The starting design is an 84-residue minibinder set against a DUF192 domain-containing protein from Thermodesulfitimonas autotrophica.

Target sequence: MLVRVVNESSGNVLAEQAEVARSFGRRLKGLLLRRGLGPSEGLVIEPCNAIHTFFMLFPIDAVFYDFAGCVVAVFPYLVPFRCTPFVREAQGVVELPAGKVAATGTQPGDRLAFLPARFGG

Starting design: MDEELYEKFRAFFREALGESESEMLPEAEELFDRIMEALESYGRSEAEEFYEVLRELVPRKPSPRERLALIRTLYIPLVFPGMR

The two are predicted to dock like this:
Amino acid sequence: MLVRVVNESSGNVLAEQAEVARSFGRRLKGLLLRRGLGPSEGLVIEPCNAIHTFFMLFPIDAVFYDFAGCVVAVFPYLVPFRCTPFVREAQGVVELPAGKVAATGTQPGDRLAFLPARFGG
Amino acid sequence: MDEELYEKFRAFFREALGESESEMLPEAEELFDRIMEALESYGRSEAEEFYEVLRELVPRKPSPRERLALIRTLYIPLVFPGMR
Repeated sequence: MLVRVVNESSGNVLAEQAEVARSFGRRLKGLLLRRGLGPSEGLVIEPCNAIHTFFMLFPIDAVFYDFAGCVVAVFPYLVPFRCTPFVREAQGVVELPAGKVAATGTQPGDRLAFLPARFGG
Repeated sequence: MDEELYEKFRAFFREALGESESEMLPEAEELFDRIMEALESYGRSEAEEFYEVLRELVPRKPSPRERLALIRTLYIPLVFPGMR
């Protein structure tokens, strides 16, 4: 399933086409051994309240959100072979190309919307 | 875990980490035991999904040591289910 992730607080789009990982295996697999993310791509992992980047091949931005879709923590430029702390309030995480958080001004307190992905427009 | 699925995991570890249980045998055996123990807290379908992720990702590493390290990484979310 693909979603469009929007920061409603800023009006900026975080991902035009983010995959949603909800099954046990898909959440486990994440982005491991993947070569990269395109600028419009992302991965939503739910449930999730901490991530690691061991065996990732590229850096990411990580945006944790709560049950209301409010951003509760951001970890910009998370390089491979790192862990985040557990984010107690988090329902899930959006993983994005590194730099996206800075480019969109995404910060704790912002509200995310998860919409059907748009194709061609 | 039923005997069929247990044997699938066992066979996979032997294949992925070398025909003679790999040069990291004690660590591989310990990790296998920890994974089997952790999976007792999961249903059969989740254990099968874990097996399939191992089969997909682990062979992409060329050496038994790298494969063992990747399996150890995949073990983390079994014991910390909120972490991915």

All structures here, and the effect of every substitution, are computed rather than measured.

The binder meets the target with two helices and its C-terminal tail. Helix 3 runs along the target's Phe24, Gly25, Leu28 and Lys29, all helical, and reaches the loop residues Leu32 and Leu33. Helix 4 shares target Phe24 and Leu28 and also covers Phe54 and Phe55. The tail forms backbone hydrogen bonds with target Asn49, Ala50 and His52. This design is the first running best, and each variant is built on the running best of the moment.

## Variant 1: E46D

The E46D variant shows essentially unchanged predicted binding. Binder Glu46, in helix 3, rests against target Phe24, and aspartate keeps both that contact and the negative charge with one methylene fewer. The extra length seems unnecessary, but with no gain the starting design stays.

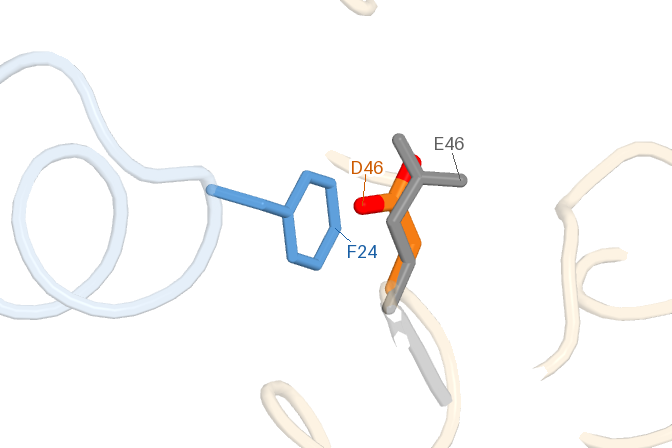
E46D beside target Phe24, with the old side chain in gray, the new one in orange and the target in blue. The close-ups each come from a single predicted structure, whose polar contacts are dashed; the text goes by what most predictions agree on, which may be fewer bonds.

## Variant 2: L57H

Introducing L57H is predicted to lower binding sharply. Binder Leu57, in helix 3, nestles against target Leu32 and Leu33. Histidine reaches both, but its flat, polar ring is probably a poor partner for two aliphatic side chains. The neighbors suffer too: binder Glu56 stops packing against target Lys29, and binder Arg60 loses its hydrogen bond to the Leu33 backbone.

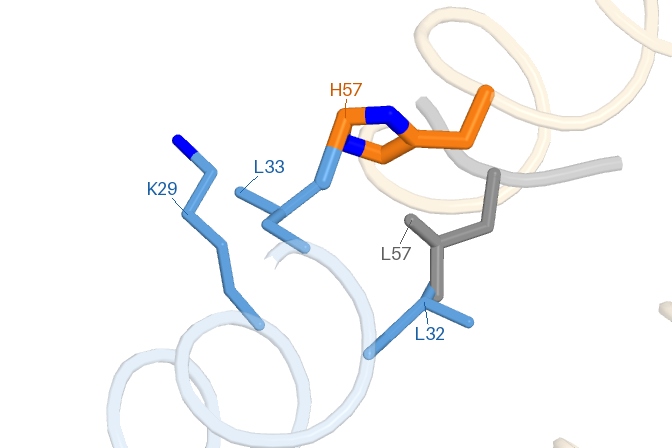
L57H with target Lys29, Leu32 and Leu33.

## Variant 3: E49R

E49R appears strongly detrimental to modelled binding. Binder Glu49, in helix 3, lies against target Phe24 and Gly25 and hydrogen-bonds to the Gly25 backbone. A carboxylate suits the start of a helix, where backbone NH groups are exposed. Arginine still touches both residues but cannot accept that bond, which may explain the drop. Binder Val53 also shifts from target Gly25 to Lys29, and binder Leu57 lets go of Leu32.

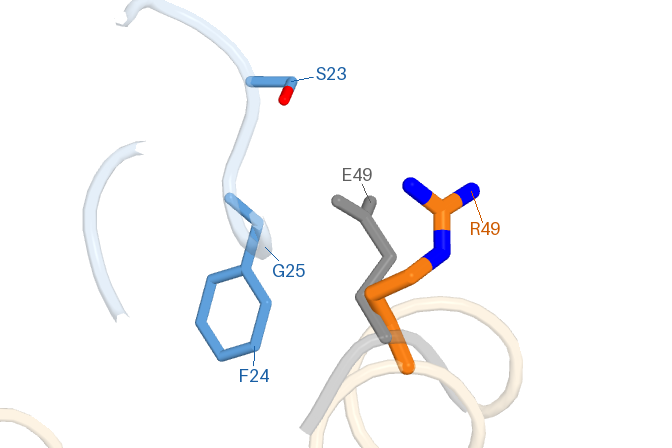
E49R with target Ser23, Phe24 and Gly25.

## Variant 4: R60T

Given R60T, the variant is expected to fall short of the running best in binding the target. Binder Arg60, at the end of helix 3, leans on target Leu33 and hydrogen-bonds to its backbone. Threonine only grazes Leu33 and makes no such bond, presumably because it is too short to span the gap.

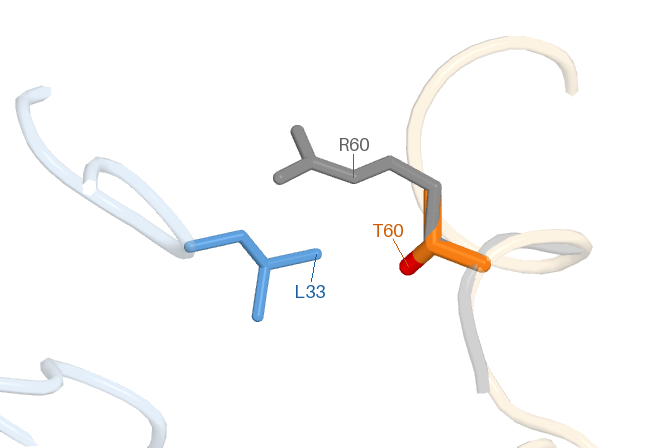
R60T with target Leu33.

## Variant 5: L57Q

Predicted affinity after L57Q stands far below that of the running best. Glutamine keeps target Leu32 but exchanges Leu33 for Lys29, while binder Leu70 gains a contact with Leu32. Two differently shaped polar residues have now fared badly at position 57, suggesting that the target's leucine pair needs a nonpolar partner.

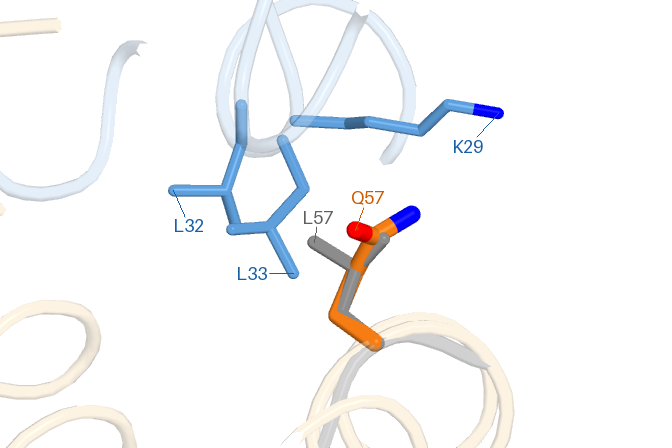
L57Q with target Lys29, Leu32 and Leu33.

## Variant 6: F80Q

The F80Q variant shows about the same computed binding. Binder Phe80, in the tail, meets target Phe86, whereas glutamine hardly reaches it. A contact between two aromatic residues can look important in a structure, yet this one seems to contribute little. The starting design remains the running best.

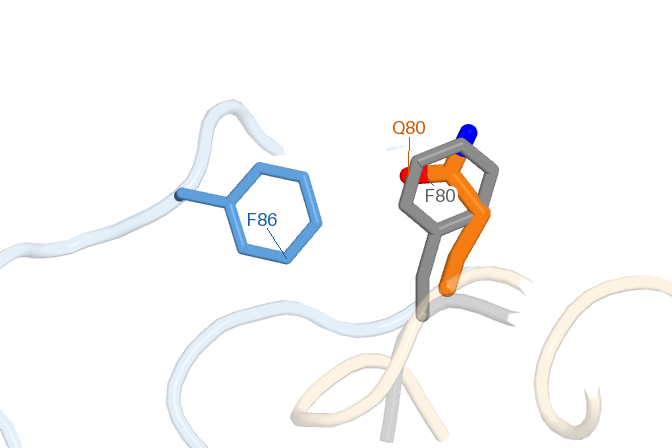
F80Q with target Phe86.

## Variant 7: Y75H

Introducing Y75H is expected to weaken binding greatly. Binder Tyr75, in helix 4, has no consistent contact with the target, yet the histidine variant cannot be placed on the target reliably. Interface contacts do not explain this. The tyrosine may help hold the binder's own helices in position.

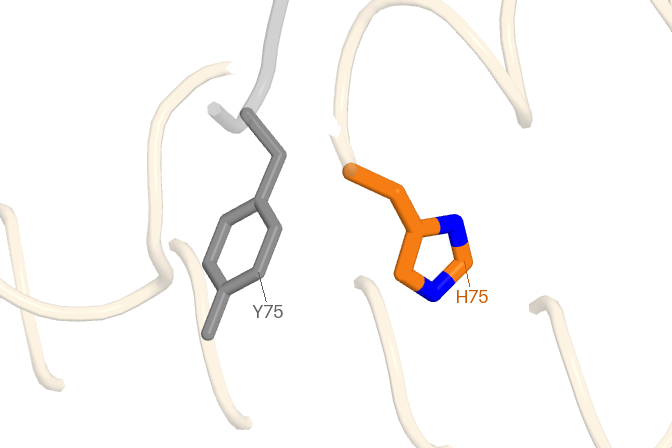
Y75H, with the variant laid onto the earlier design's pose and no target residue near enough to draw.

## Variant 8: L70N

L70N appears highly detrimental to predicted binding. Binder Leu70, in helix 4, sits against target Phe55. With asparagine, the binder's placement becomes too uncertain for new contacts to be read. Asparagine is polar and a poor helix former, so it could both remove a hydrophobic contact and unsettle the helix.

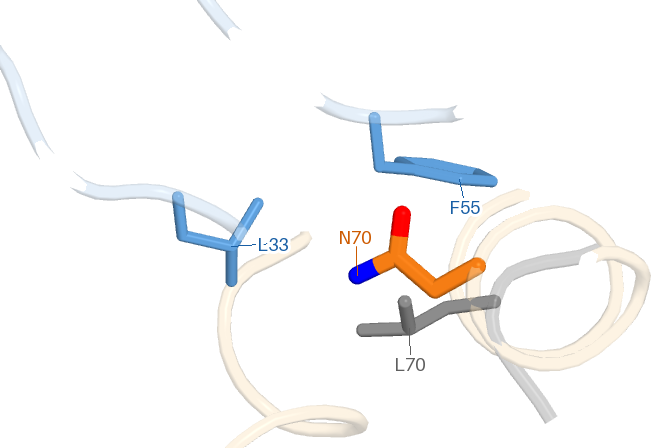
L70N, laid onto the earlier design's pose, with target Leu33 and Phe55.

## Variant 9: L74A

Given L74A, the variant is expected to bind less well than the running best. Binder Leu74, in helix 4, presses against target Leu28, which alanine's lone methyl group scarcely reaches. The hydrogen bond from binder Arg60 to target Leu33 also disappears. Since alanine is comfortable in helices, lost packing is a likelier cause than a weakened helix.

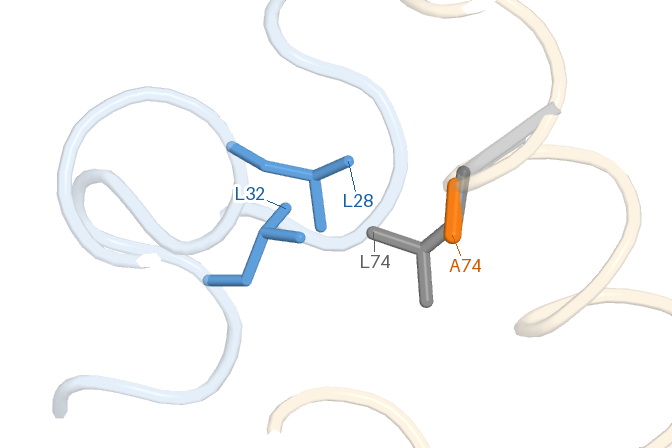
L74A with target Leu28 and Leu32.

## Variant 10: L70K

Computed affinity after L70K stands far below that of the running best. Where leucine met target Phe55, lysine leaves no dependable arrangement of the complex. Lysine forms helices readily, so the simplest reading of both substitutions at position 70 is that this site needs a hydrophobic side chain.

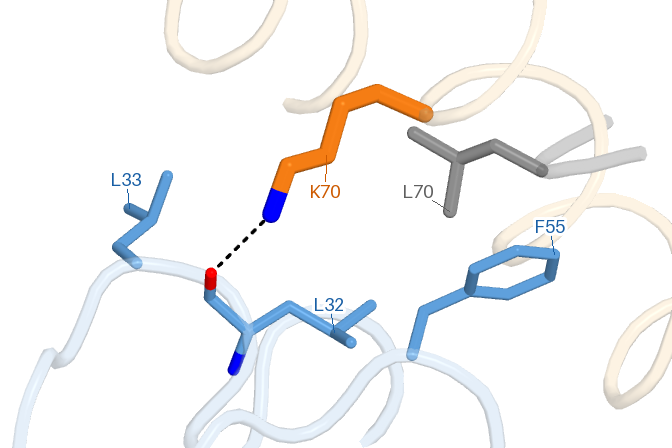
L70K with target Leu32, Leu33 and Phe55.

## Variant 11: M83L

The M83L variant shows better predicted binding. Binder Met83, in the tail, contacts target Ala50, Ile51 and Phe86. Leucine keeps all three and adds His52. Branched and less flexible than methionine, it may fit this loop surface more snugly while giving up less freedom on binding. M83L is carried forward in the new running best.

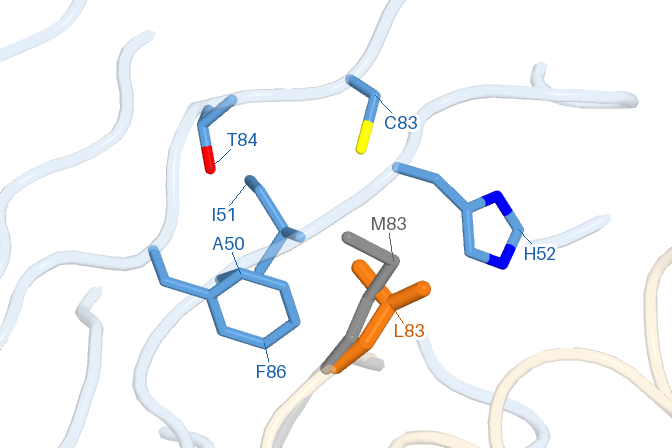
M83L with target Ala50, Ile51, His52, Cys83, Thr84 and Phe86.

## Variant 12: L83F

Introducing L83F is predicted to lower binding to the target. Phenylalanine retains the partners of binder Leu83 and also reaches target Cys83, so lost contacts are not the explanation. The rigid ring may simply fit less comfortably. Touching more of the target does not guarantee a better match, and leucine stays.

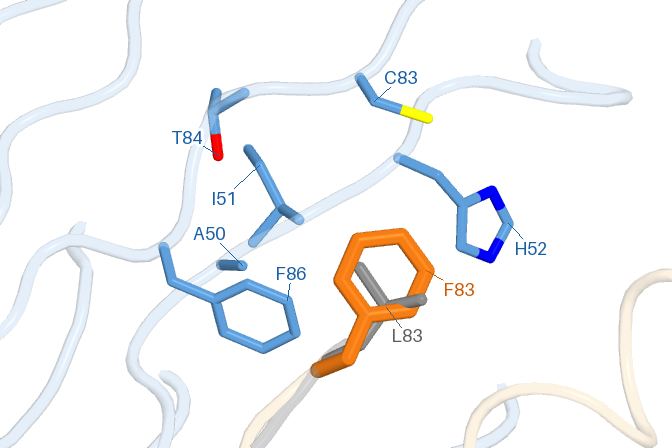
L83F with target Ala50, Ile51, His52, Cys83, Thr84 and Phe86.

## Variant 13: L74Y

L74Y appears severely detrimental to computed binding. Tyrosine keeps the contact with target Leu28 and extends to Leu32, but binder Arg60 again loses its bond to target Leu33. The bulky ring and its hydroxyl may disturb this nonpolar patch. With alanine apparently too small and tyrosine too large or polar, position 74 seems to need something close to leucine.

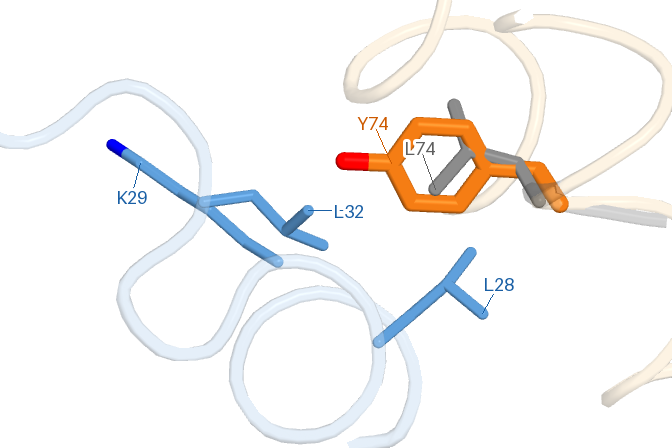
L74Y with target Leu28, Lys29 and Leu32.

## Variant 14: F80V

Given F80V, the variant is expected to roughly equal the running best in binding. Valine maintains the contact with target Phe86, although binder Leu83 loses touch with target His52 and Phe86. As with glutamine, removing the ring at position 80 makes little difference, and the substitution is not kept.

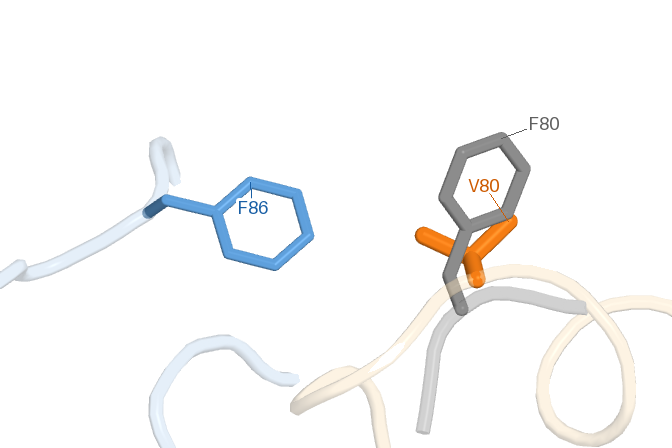
F80V with target Phe86.

## Variant 15: L83Y

Modelled affinity after L83Y stands far below that of the running best. Like phenylalanine, tyrosine adds target Cys83 to leucine's contacts. Next door, binder Arg84 gains a backbone hydrogen bond to target His52 but loses its contact with Ile45. Both aromatic residues do worse than leucine, pointing to a limit on size or shape, and partly burying a hydroxyl may cost tyrosine more.

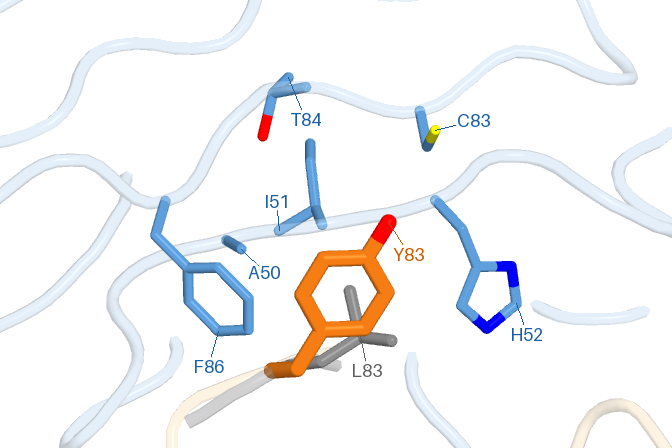
L83Y with target Ala50, Ile51, His52, Cys83, Thr84 and Phe86.

## Variant 16: R84F

The R84F variant shows better computed binding. Arg84, the binder's last residue, lies against target Arg27, Ile45 and Cys48, bringing two positive charges close together. Phenylalanine keeps Arg27 and Cys48, gives up Ile45 and reaches Phe24 and Leu28, while its backbone still hydrogen-bonds to target Ala50 and His52. The gain plausibly comes from relieving charge repulsion and covering hydrophobic surface.

The surrounding contacts shift as well. Binder Thr73 and Ile76 pick up target Phe54, while binder Phe50, Leu74 and Phe80 part from target Phe24, Leu28 and Phe86, respectively. R84F joins M83L in the running best.

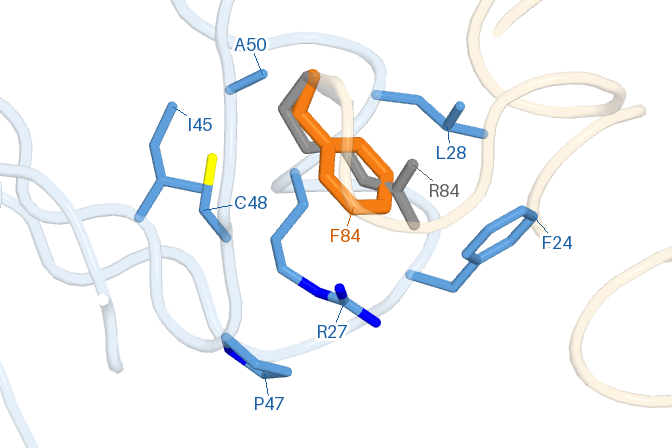
R84F with target Phe24, Arg27, Leu28, Ile45, Pro47, Cys48 and Ala50.

## Variant 17: T73S

Introducing T73S is predicted to leave binding about as it was. Binder Thr73, in helix 4, touches target Phe54 and Phe55, and serine does the same. Threonine's extra methyl group seems dispensable, and the running best is unchanged.

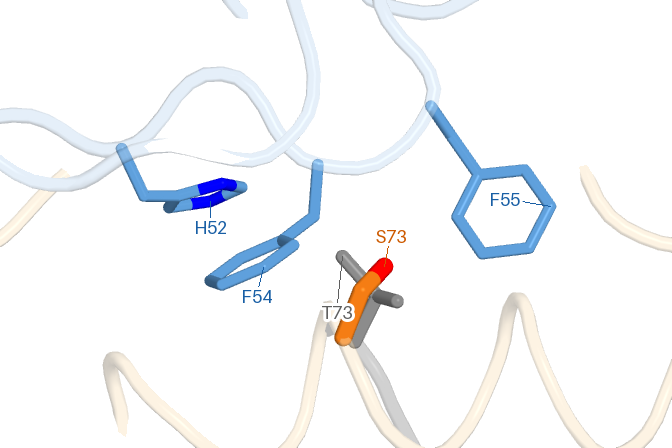
T73S with target His52, Phe54 and Phe55.

## Variant 18: F9I

F9I appears inconsequential for predicted binding. Binder Phe9 lies in helix 1, and neither it nor isoleucine makes lasting contact with the target. Exchanging one hydrophobic residue for another seems tolerated here, but it is not carried forward.

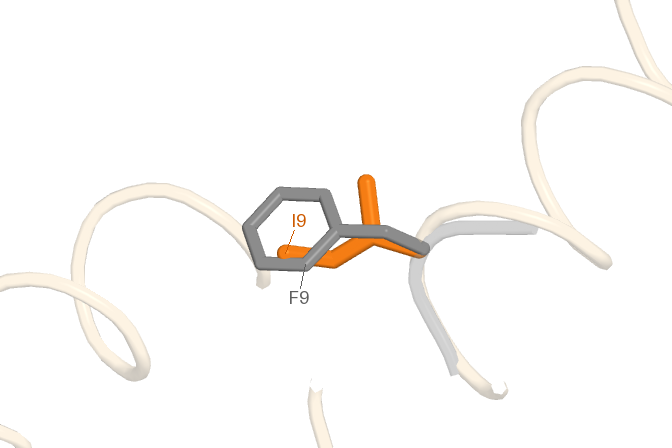
F9I, with no target residue near enough to draw.

## The final design and what the target favors

The best design overall is variant 16, which carries M83L and R84F. It is predicted to bind far better than the starting design, and its interface is modelled with confidence.

Final design: MDEELYEKFRAFFREALGESESEMLPEAEELFDRIMEALESYGRSEAEEFYEVLRELVPRKPSPRERLALIRTLYIPLVFPGLF

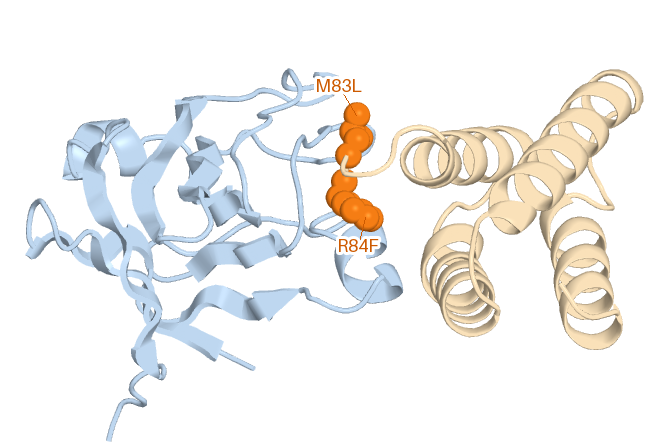
The whole final complex, with the target in pale blue, the binder in pale orange and the side chains changed by M83L and R84F as orange spheres.

The predictions favor a binder that covers the target's Phe24, Leu28, Leu32, Leu33 and Phe55 with well-fitted nonpolar side chains. Leucine is the best of the residues tried at binder positions 57, 70 and 74. Polar or charged replacements are to be avoided at the first two. Position 74 tolerates neither alanine nor tyrosine, although both tests precede the repacking that comes with R84F.

Around this hydrophobic center, the predictions favor polar side chains that can bond to the target's backbone: binder Glu49 as an acceptor at the start of the target helix, and binder Arg60 as a long-reaching donor to Leu33. Reversing the first one's charge or shortening the second is costly. Binder Tyr75 is also worth keeping, despite having no steady partner on the target.

In the tail, the preferred pairing is leucine at position 83, where aromatic rings do worse, and phenylalanine at position 84 in place of a positive charge beside target Arg27, with the tail's backbone still hydrogen-bonded to the target loop. Binder positions 9, 46, 73 and 80 accept the substitutions tried, with no clear predicted gain or loss.